The target is a phytanoyl-CoA dioxygenase family protein from Pseudomonadota.

Target sequence: MHHCDFGNHTLTAPGDLACQRSVDFIAYITDVEDDLGALHYVTKPDSDRILGAGEVIAPEASQAKLKQKERSAAGPAGTLVAHSIDTFHRGTNLTRPEGRRYTMTFGYKAAGNDMIGYHAWQSSPHKPWERVLNHASPEQLACLGIPKPGSDYWTPRTLRLTQARWPGWDLSAWRTGLE

Starting binder sequence: MKDSSKEKVQQIVDAAEKGKRNFDIEVINLNLSPDEIQEIVLEIPMRPGFRLIRMHFFRGDQFVKRRI

Structure prediction before any mutation:
Amino acid sequence: MHHCDFGNHTLTAPGDLACQRSVDFIAYITDVEDDLGALHYVTKPDSDRILGAGEVIAPEASQAKLKQKERSAAGPAGTLVAHSIDTFHRGTNLTRPEGRRYTMTFGYKAAGNDMIGYHAWQSSPHKPWERVLNHASPEQLACLGIPKPGSDYWTPRTLRLTQARWPGWDLSAWRTGLE
Amino acid sequence: MKDSSKEKVQQIVDAAEKGKRNFDIEVINLNLSPDEIQEIVLEIPMRPGFRLIRMHFFRGDQFVKRRI
């Protein structure tokens, strides 16, 4: 299913501030052809058209349309893929009977971005993060890089996306902080 | 690294730094050698405003065994 990798970088949602910029790279050490598990992706103009601009969560009902517009990242050794945490993509299987695929990924974020995601915590997206999010205060959650109520990070958009990511998280403190 | 490859990498990093949203995906055959990949990894931290947050080798050694 098509998804975005923002969970690697934050427990909430991608922000709009300059300090929340990121770039991720994949370099192909070997050929990565379509039957060697090449990534498939949707460009932002196409995903904006299908989902609305600024969306980072694709519901199941949208998946067929996203697949109709997807492109393959297949390429020979020496190809560079550059993408961001809000790029819609999906993995594909290695279907070739025998083969090898080696890639190297490396990612960067803007200095001063204190937000952490799953990989910084050595956890997975399937852990019950809502339990932590609902038991801790906004001040305690700031230790995980979650911006405090009143921060410029929080807008109607980042609140809506964060609530869509964590339906059970009580965001009232951060909604009150918008004013 | 070739001048055209340096220019393209610079363009991508500039877009990531200056855009109002994260930039769109690019898939580019730059014919990079392993040494040139290492050069990219080291050059991006030389820019003000970015820090390396992760680096992984992904080994996709999936051999799909087929029955005949």

Every structure and every effect on binding described here is a computer prediction rather than a measurement.

What does I53->V + R54->Y do to the starting design?

Result: The mutant is a better predicted binder and becomes the incumbent. In the binder's second strand, V53 keeps isoleucine's contacts, including a backbone hydrogen bond to target G107. Y54 exchanges arginine's salt bridge with target D24 for a hydrogen bond, and lies against target T105, F106, G107 and H119. The ring's broad contact probably helps, though neither mutation is tested alone.

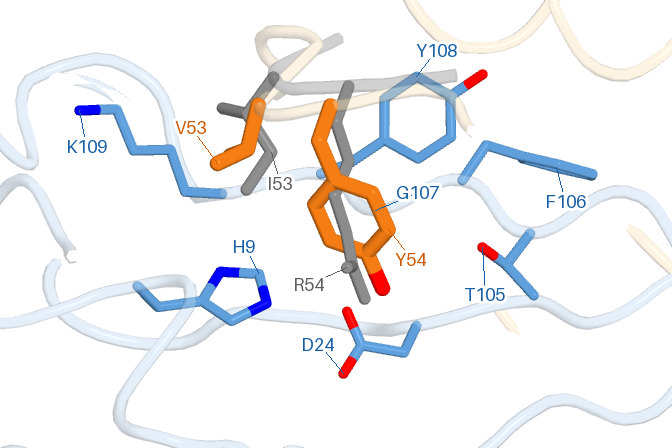
I53->V + R54->Y, with old side chains in gray, new ones in orange, and target H9, D24 and T105 to K109 in blue. Only one of the repeated predictions is pictured each time, with dashes for its possible hydrogen bonds; the text counts only contacts that most of the models share.

How does P34->E + R59->D fare?

Result: It is a poorer predicted binder than the incumbent. E34, in the second helix, reaches target I29, where proline had no steady contact. D59 adds backbone hydrogen bonds to target T103 but loses arginine's contact with target Y102. Aspartate may be too short to cover that ring.

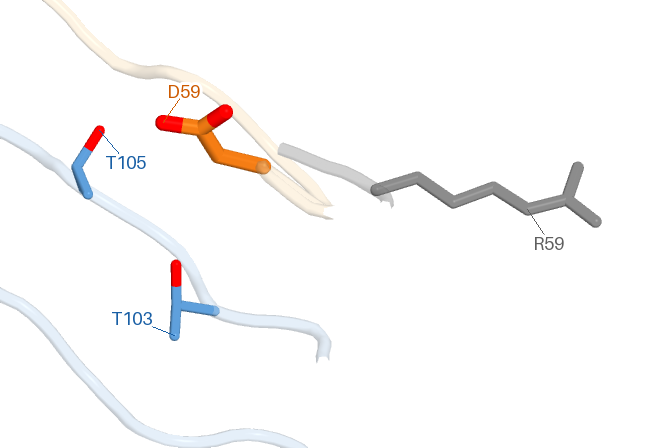
R59->D near target T103 and T105, with the old binder overlaid on the new pose.

What happens with K20->M + N29->L?

Result: This pair gives a poorer predicted binder. Loop residue K20 forms a salt bridge with target D16, which neutral methionine gives up for contacts with target A18 and Y108 to A110. L29, in the first strand, moves from target P76 to G78. The first helix also changes partners, so the new nonpolar contacts may come at the cost of the original fit.

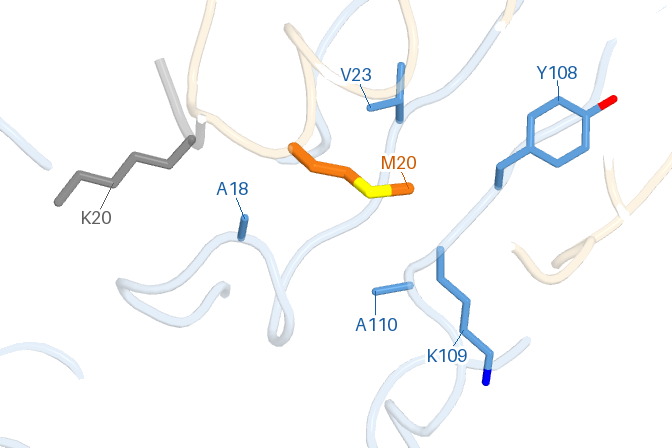
K20->M with target A18, V23 and Y108 to A110, the old binder superimposed on the new pose.

And L30->Q + L32->Y, in the loop after the first strand?

Result: The mutant is a poorer predicted binder. L30 rests against target L80 and makes a backbone hydrogen bond to target G78; polar Q30 loses both, touching target P76 and T79 instead. Y32 keeps its own bond to G78 and reaches L80, apparently without making up the loss.

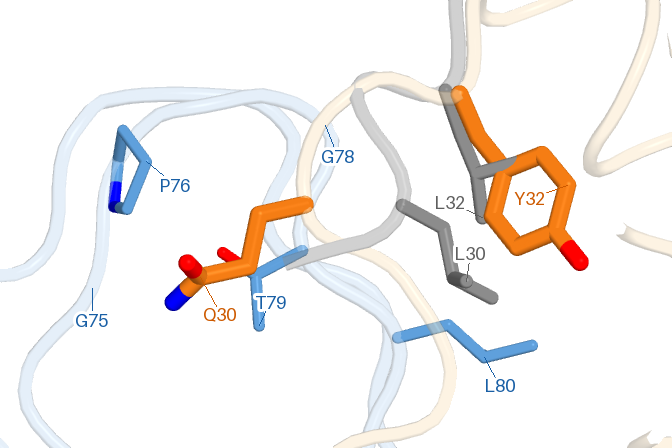
L30->Q + L32->Y beside target P76, G78, T79 and L80.

What comes of F23->G + D61->E?

Result: A much poorer predicted binder. Just before the first strand, F23 lies against target A82, H83 and S84. Glycine loses all of that, leaving a backbone hydrogen bond to target T87. The longer E61 gains a hydrogen bond to target Y102, but removing the ring and loosening the backbone at 23 probably outweighs it.

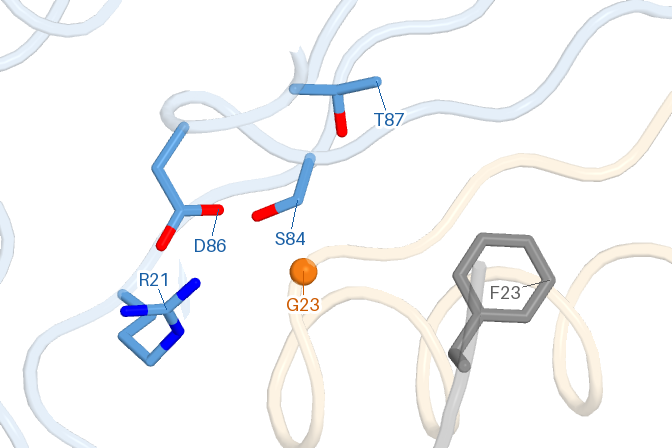
F23->G near target R21, S84, D86 and T87, with the old binder overlaid on the new pose.

How does V27->I + Q62->T compare?

Result: It makes a poorer predicted binder. I27 touches the same target residues as valine, Y41, A73 and V81, so its extra carbon finds no new partner. In the binder's final loop, the shorter T62 loses glutamine's contact and hydrogen bond with target L94, while binder V64 lets go of target P97. A looser tail is a plausible cause.

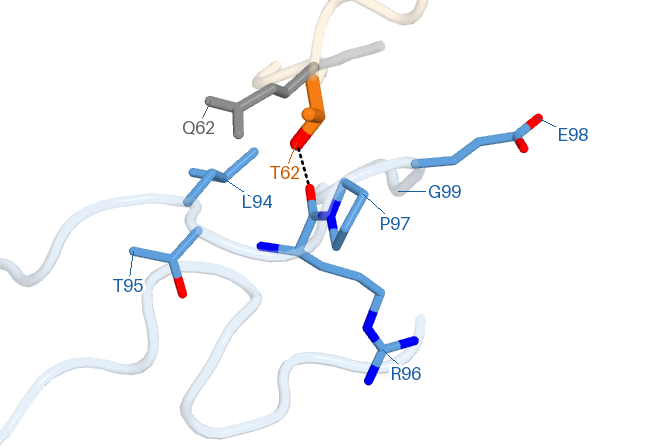
Q62->T beside the target loop from L94 to G99.

What about G19->I + M55->A?

Result: The outcome is a poorer predicted binder. Loop residue I19 settles against target V23, A82, H83 and S84, the patch F23 normally uses, and may compete for it. In the second strand, methionine covers target M104 and F106, which alanine only grazes. Either change could be responsible.

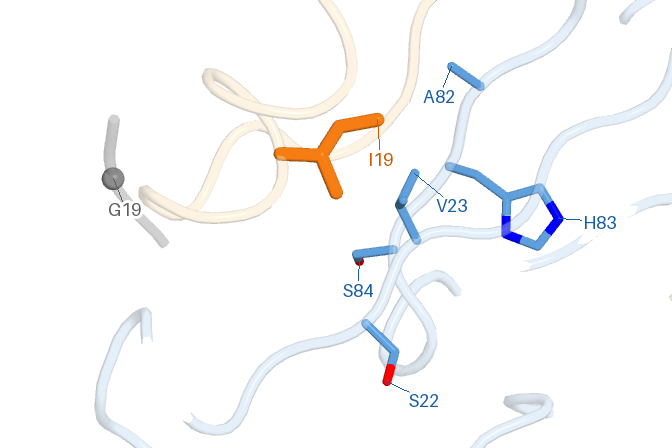
G19->I with target V23 and A82 to S84, the old binder superimposed on the new pose.

What follows from R21->D + F58->D?

Result: This mutant is a better predicted binder and takes over as incumbent. Loop residue R21 has salt bridges to target D48 and D86 but sits near the like-charged target K44; D21 makes no lasting contact. In the second strand, D58 trades phenylalanine's contact with target T105 for a salt bridge to target R101, keeping the backbone bond to T103. Relieved repulsion, the new charge pair or both could explain the gain.

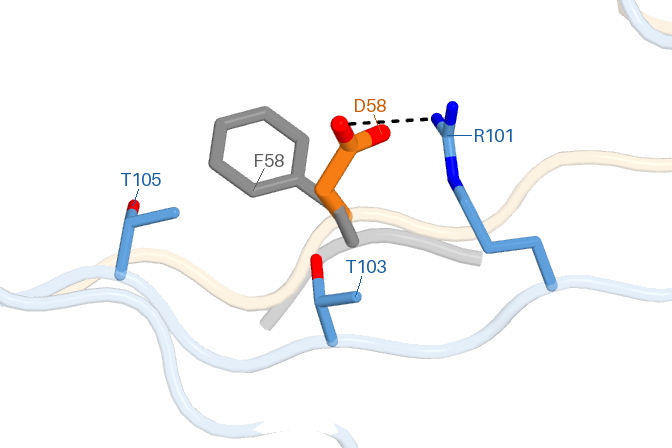
F58->D among target R101, T103 and T105.

What is the effect of I12->Y + F57->L?

Result: It yields a far poorer predicted binder. In the first helix, Y12 touches target F25 and A82 as isoleucine does. F57, in the second strand, spans target I29, Y102 and M104, whereas leucine reaches only M104. The lost coverage is the visible cost, though the bulkier Y12 may also fit less well.

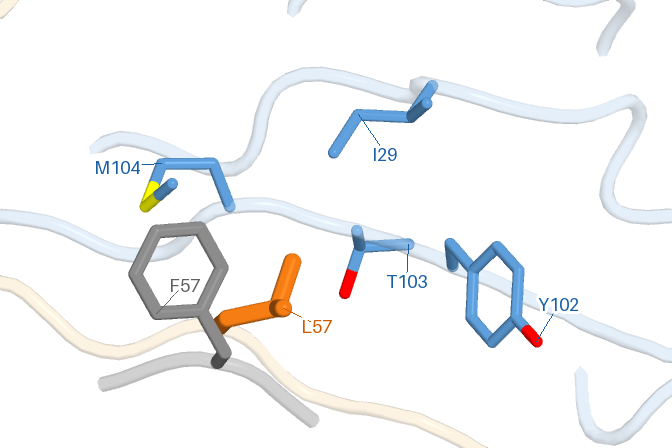
F57->L facing target I29 and Y102 to M104.

How does the binder respond to F23->K + L32->K?

Result: The mutant is a much poorer predicted binder, and it cannot be placed reliably on the target. In the incumbent, F23 covers target V23 and A82 to S84, and L32 sits against target G78. Charged lysines presumably suit these close contacts badly, but their own interactions cannot be read from so uncertain a structure.

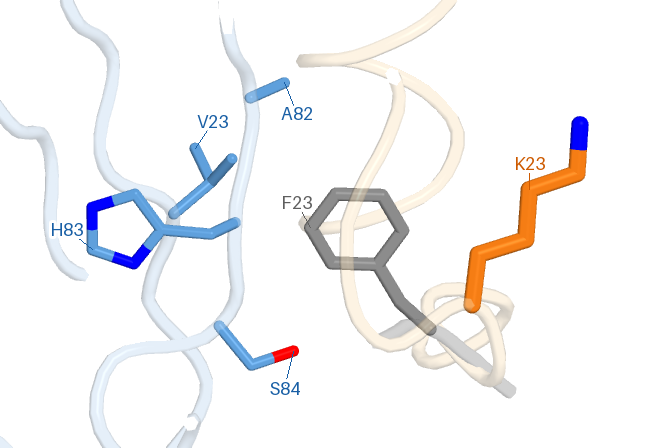
F23->K with target V23, A82, H83 and S84.

And F23->Y + H56->D?

Result: This is about as good a predicted binder as the incumbent, which stays. Y23 still lies against target A82 and H83, though no longer V23. D56 retains the second strand's backbone pairing with target T105. Set beside the glycine and lysine mutants, this suggests that an aromatic ring matters at 23, and that a hydroxyl is tolerated.

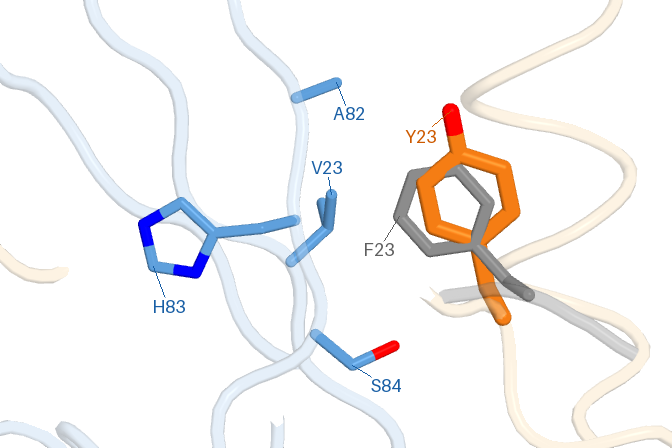
F23->Y alongside target V23 and A82 to S84.

Where does I25->L + D58->N leave the design?

Result: It becomes a poorer predicted binder. L25 keeps the first strand's contacts with target Y41, V81, H83 and T87, although neighboring binder D24 loses its backbone bond to target S84. Neutral N58 hydrogen-bonds to target T103 and T105 but loses the salt bridge to R101. Both the missing charge and leucine's weaker preference for strands may contribute.

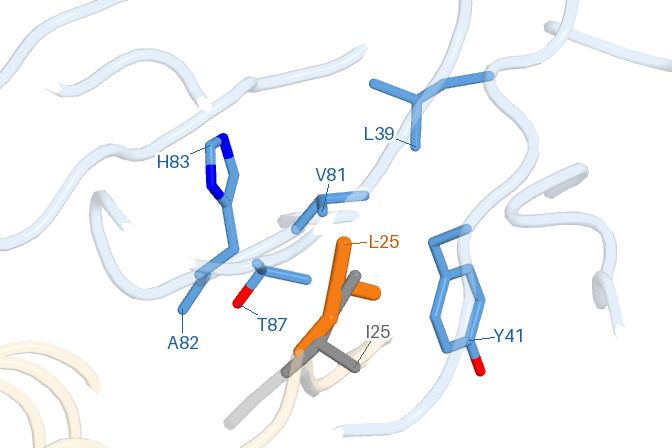
I25->L among target Y41, V81, H83 and T87.

What does I37->M + G49->K bring?

Result: The pair produces a poorer predicted binder. K49 preserves glycine's backbone bond to target A111. From the second helix, M37 keeps its contact with target A27 and extends to G78, while binder N31 and L32 lose their backbone bonds to that glycine. The longer side chain may be crowding the loop out.

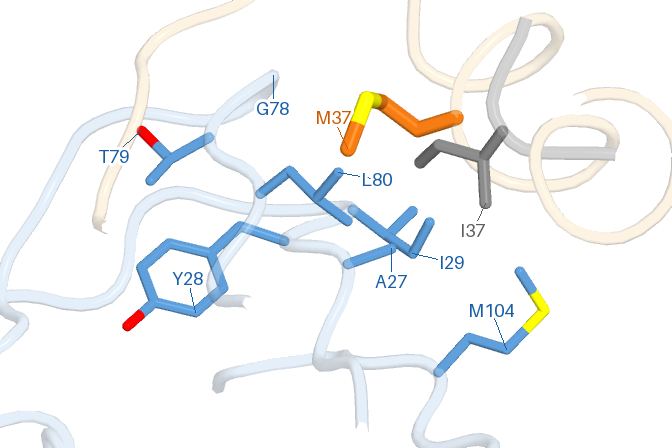
I37->M near target A27, G78, L80 and M104.

How does V9->F + N31->T turn out?

Result: It is a far poorer predicted binder. V9, in the first helix, only brushes target L80, and phenylalanine finds no stable partner. T31 loses asparagine's backbone hydrogen bond to target G78. Threonine branches next to the backbone and may resist the loop shape this bond needs; F9 could also disturb the binder's own fold.

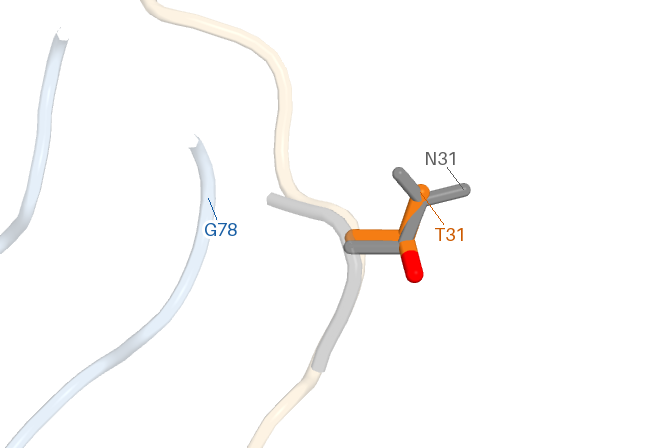
N31->T next to target G78.

What happens under L30->K + Y54->E?

Result: A poorer predicted binder emerges. Like glutamine earlier, K30 leaves target G78 and L80 for P76. E54 keeps the backbone bond to target G107 but loses all the ring's contacts and its hydrogen bond to target D24, an acid likely to repel glutamate. This fits a preference for leucine at 30 and tyrosine at 54.

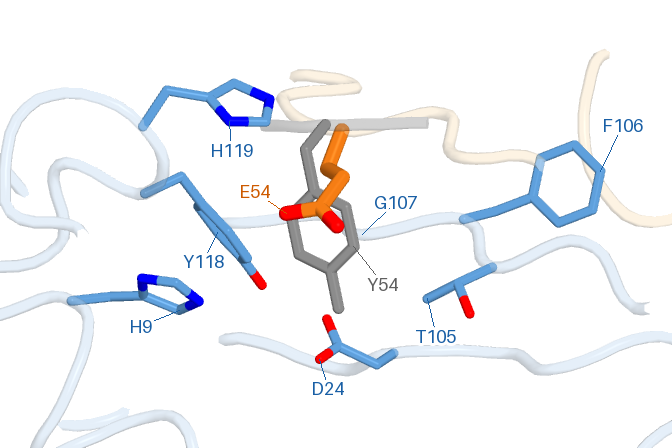
Y54->E with target H9, D24, T105 to G107 and H119.

What about V13->I + L32->I?

Result: The mutant is a much poorer predicted binder. I13 brings the first helix into fuller contact with target F25. I32, however, loses leucine's backbone bond to target G78 and hardly reaches it, and binder N29 slips off target P76. As at 31, branching next to the backbone may distort this loop.

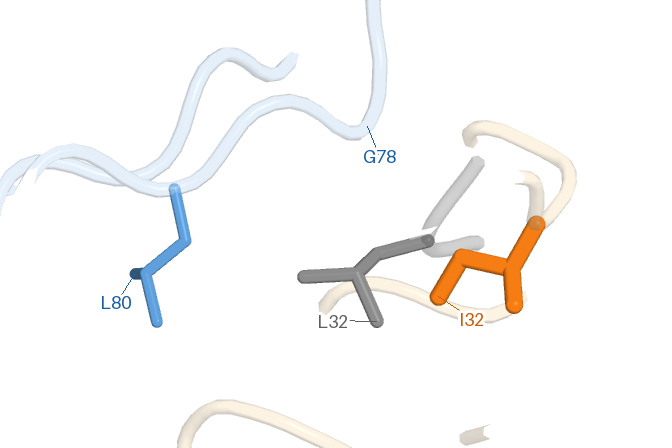
L32->I beside target G78 and L80.

What results from I25->L + Q62->F?

Result: This combination is a far poorer predicted binder, with no dependable placement on the target. In the incumbent, Q62 hydrogen-bonds to the backbone of target R96 and touches P97; a phenylalanine side chain cannot make that bond. L25 also appeared in a milder setback, so F62 is a suspect, but the different accompanying mutations prevent a clean comparison.

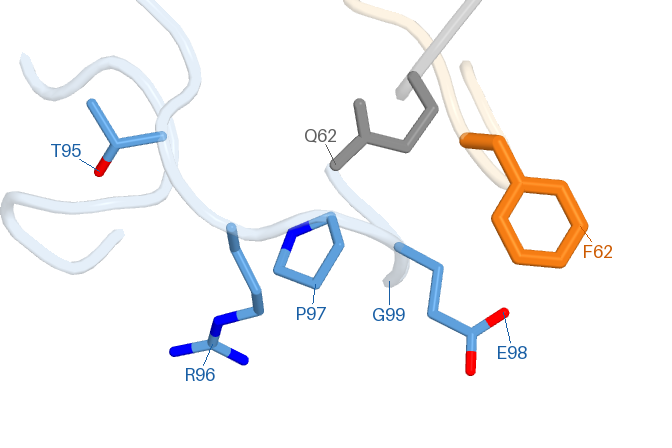
Q62->F by the target loop from T95 to G99.

How does P45->A + R66->N fare?

Result: It is a better predicted binder and replaces the incumbent. In the second helix, A45 makes less contact with target Y108 than proline does, and neither residue at 66 has a steady target partner. Binder I12 also loses touch with target F25 and A82. The contacts do not explain the gain; alanine may simply suit the helix better.

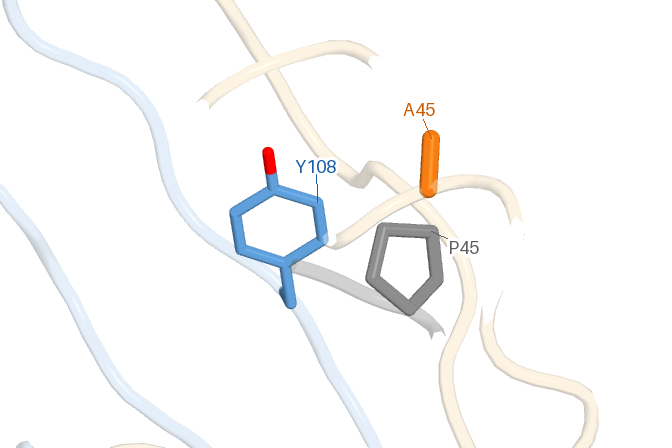
P45->A next to target Y108.

The best design overall carries R21->D + P45->A + I53->V + R54->Y + F58->D + R66->N. It is a far better predicted binder than the start, and its interface is modelled with confidence.

Final binder sequence: MKDSSKEKVQQIVDAAEKGKDNFDIEVINLNLSPDEIQEIVLEIAMRPGFRLVYMHFDRGDQFVKNRI

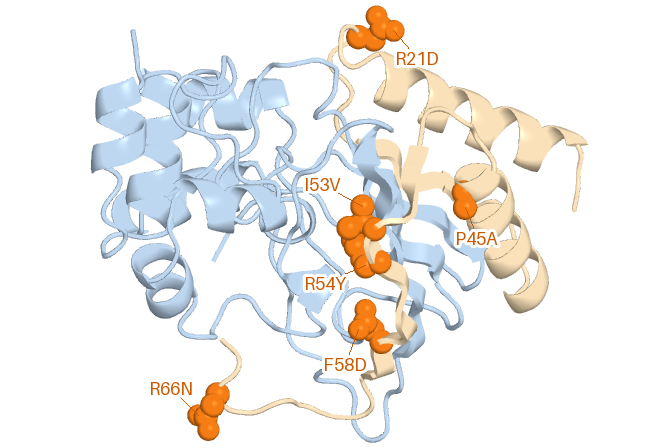
The whole final complex, target in pale blue and binder in pale orange, with side chains that differ from the start as orange spheres.

What does this target want from a binder?

The predictions favor two binder strands paired through their backbones with the target, one along target L80 to A82 and the other along R101 to K109. Since mutations came in pairs, the side-chain preferences are inferences.

Around the first strand, the binder does best with an aromatic ring at 23, isoleucine at 25 and valine at 27. The following L30, N31 and L32 all hold target G78 through their backbones, and every mutant altering them is a poorer predicted binder. In the second helix, nonpolar residues at 37, 40, 41 and 44 cover target F25, A27, M104, F106 and Y108, with alanine favored at 45.

On the second strand, the predictions favor tyrosine at 54 by target D24 and H119, methionine at 55 over M104 and F106, and phenylalanine at 57 against I29 and Y102. Aspartate suits 58, although its salt bridge to target R101 is absent from the final model, which shows a hydrogen bond to T105.

The changes to avoid are removing the rings at 23, 54 or 57, putting polar residues at 30, placing threonine at 31 or isoleucine at 32, lengthening 37 and replacing Q62. A positive charge at 21, near target K44, may also be unfavorable.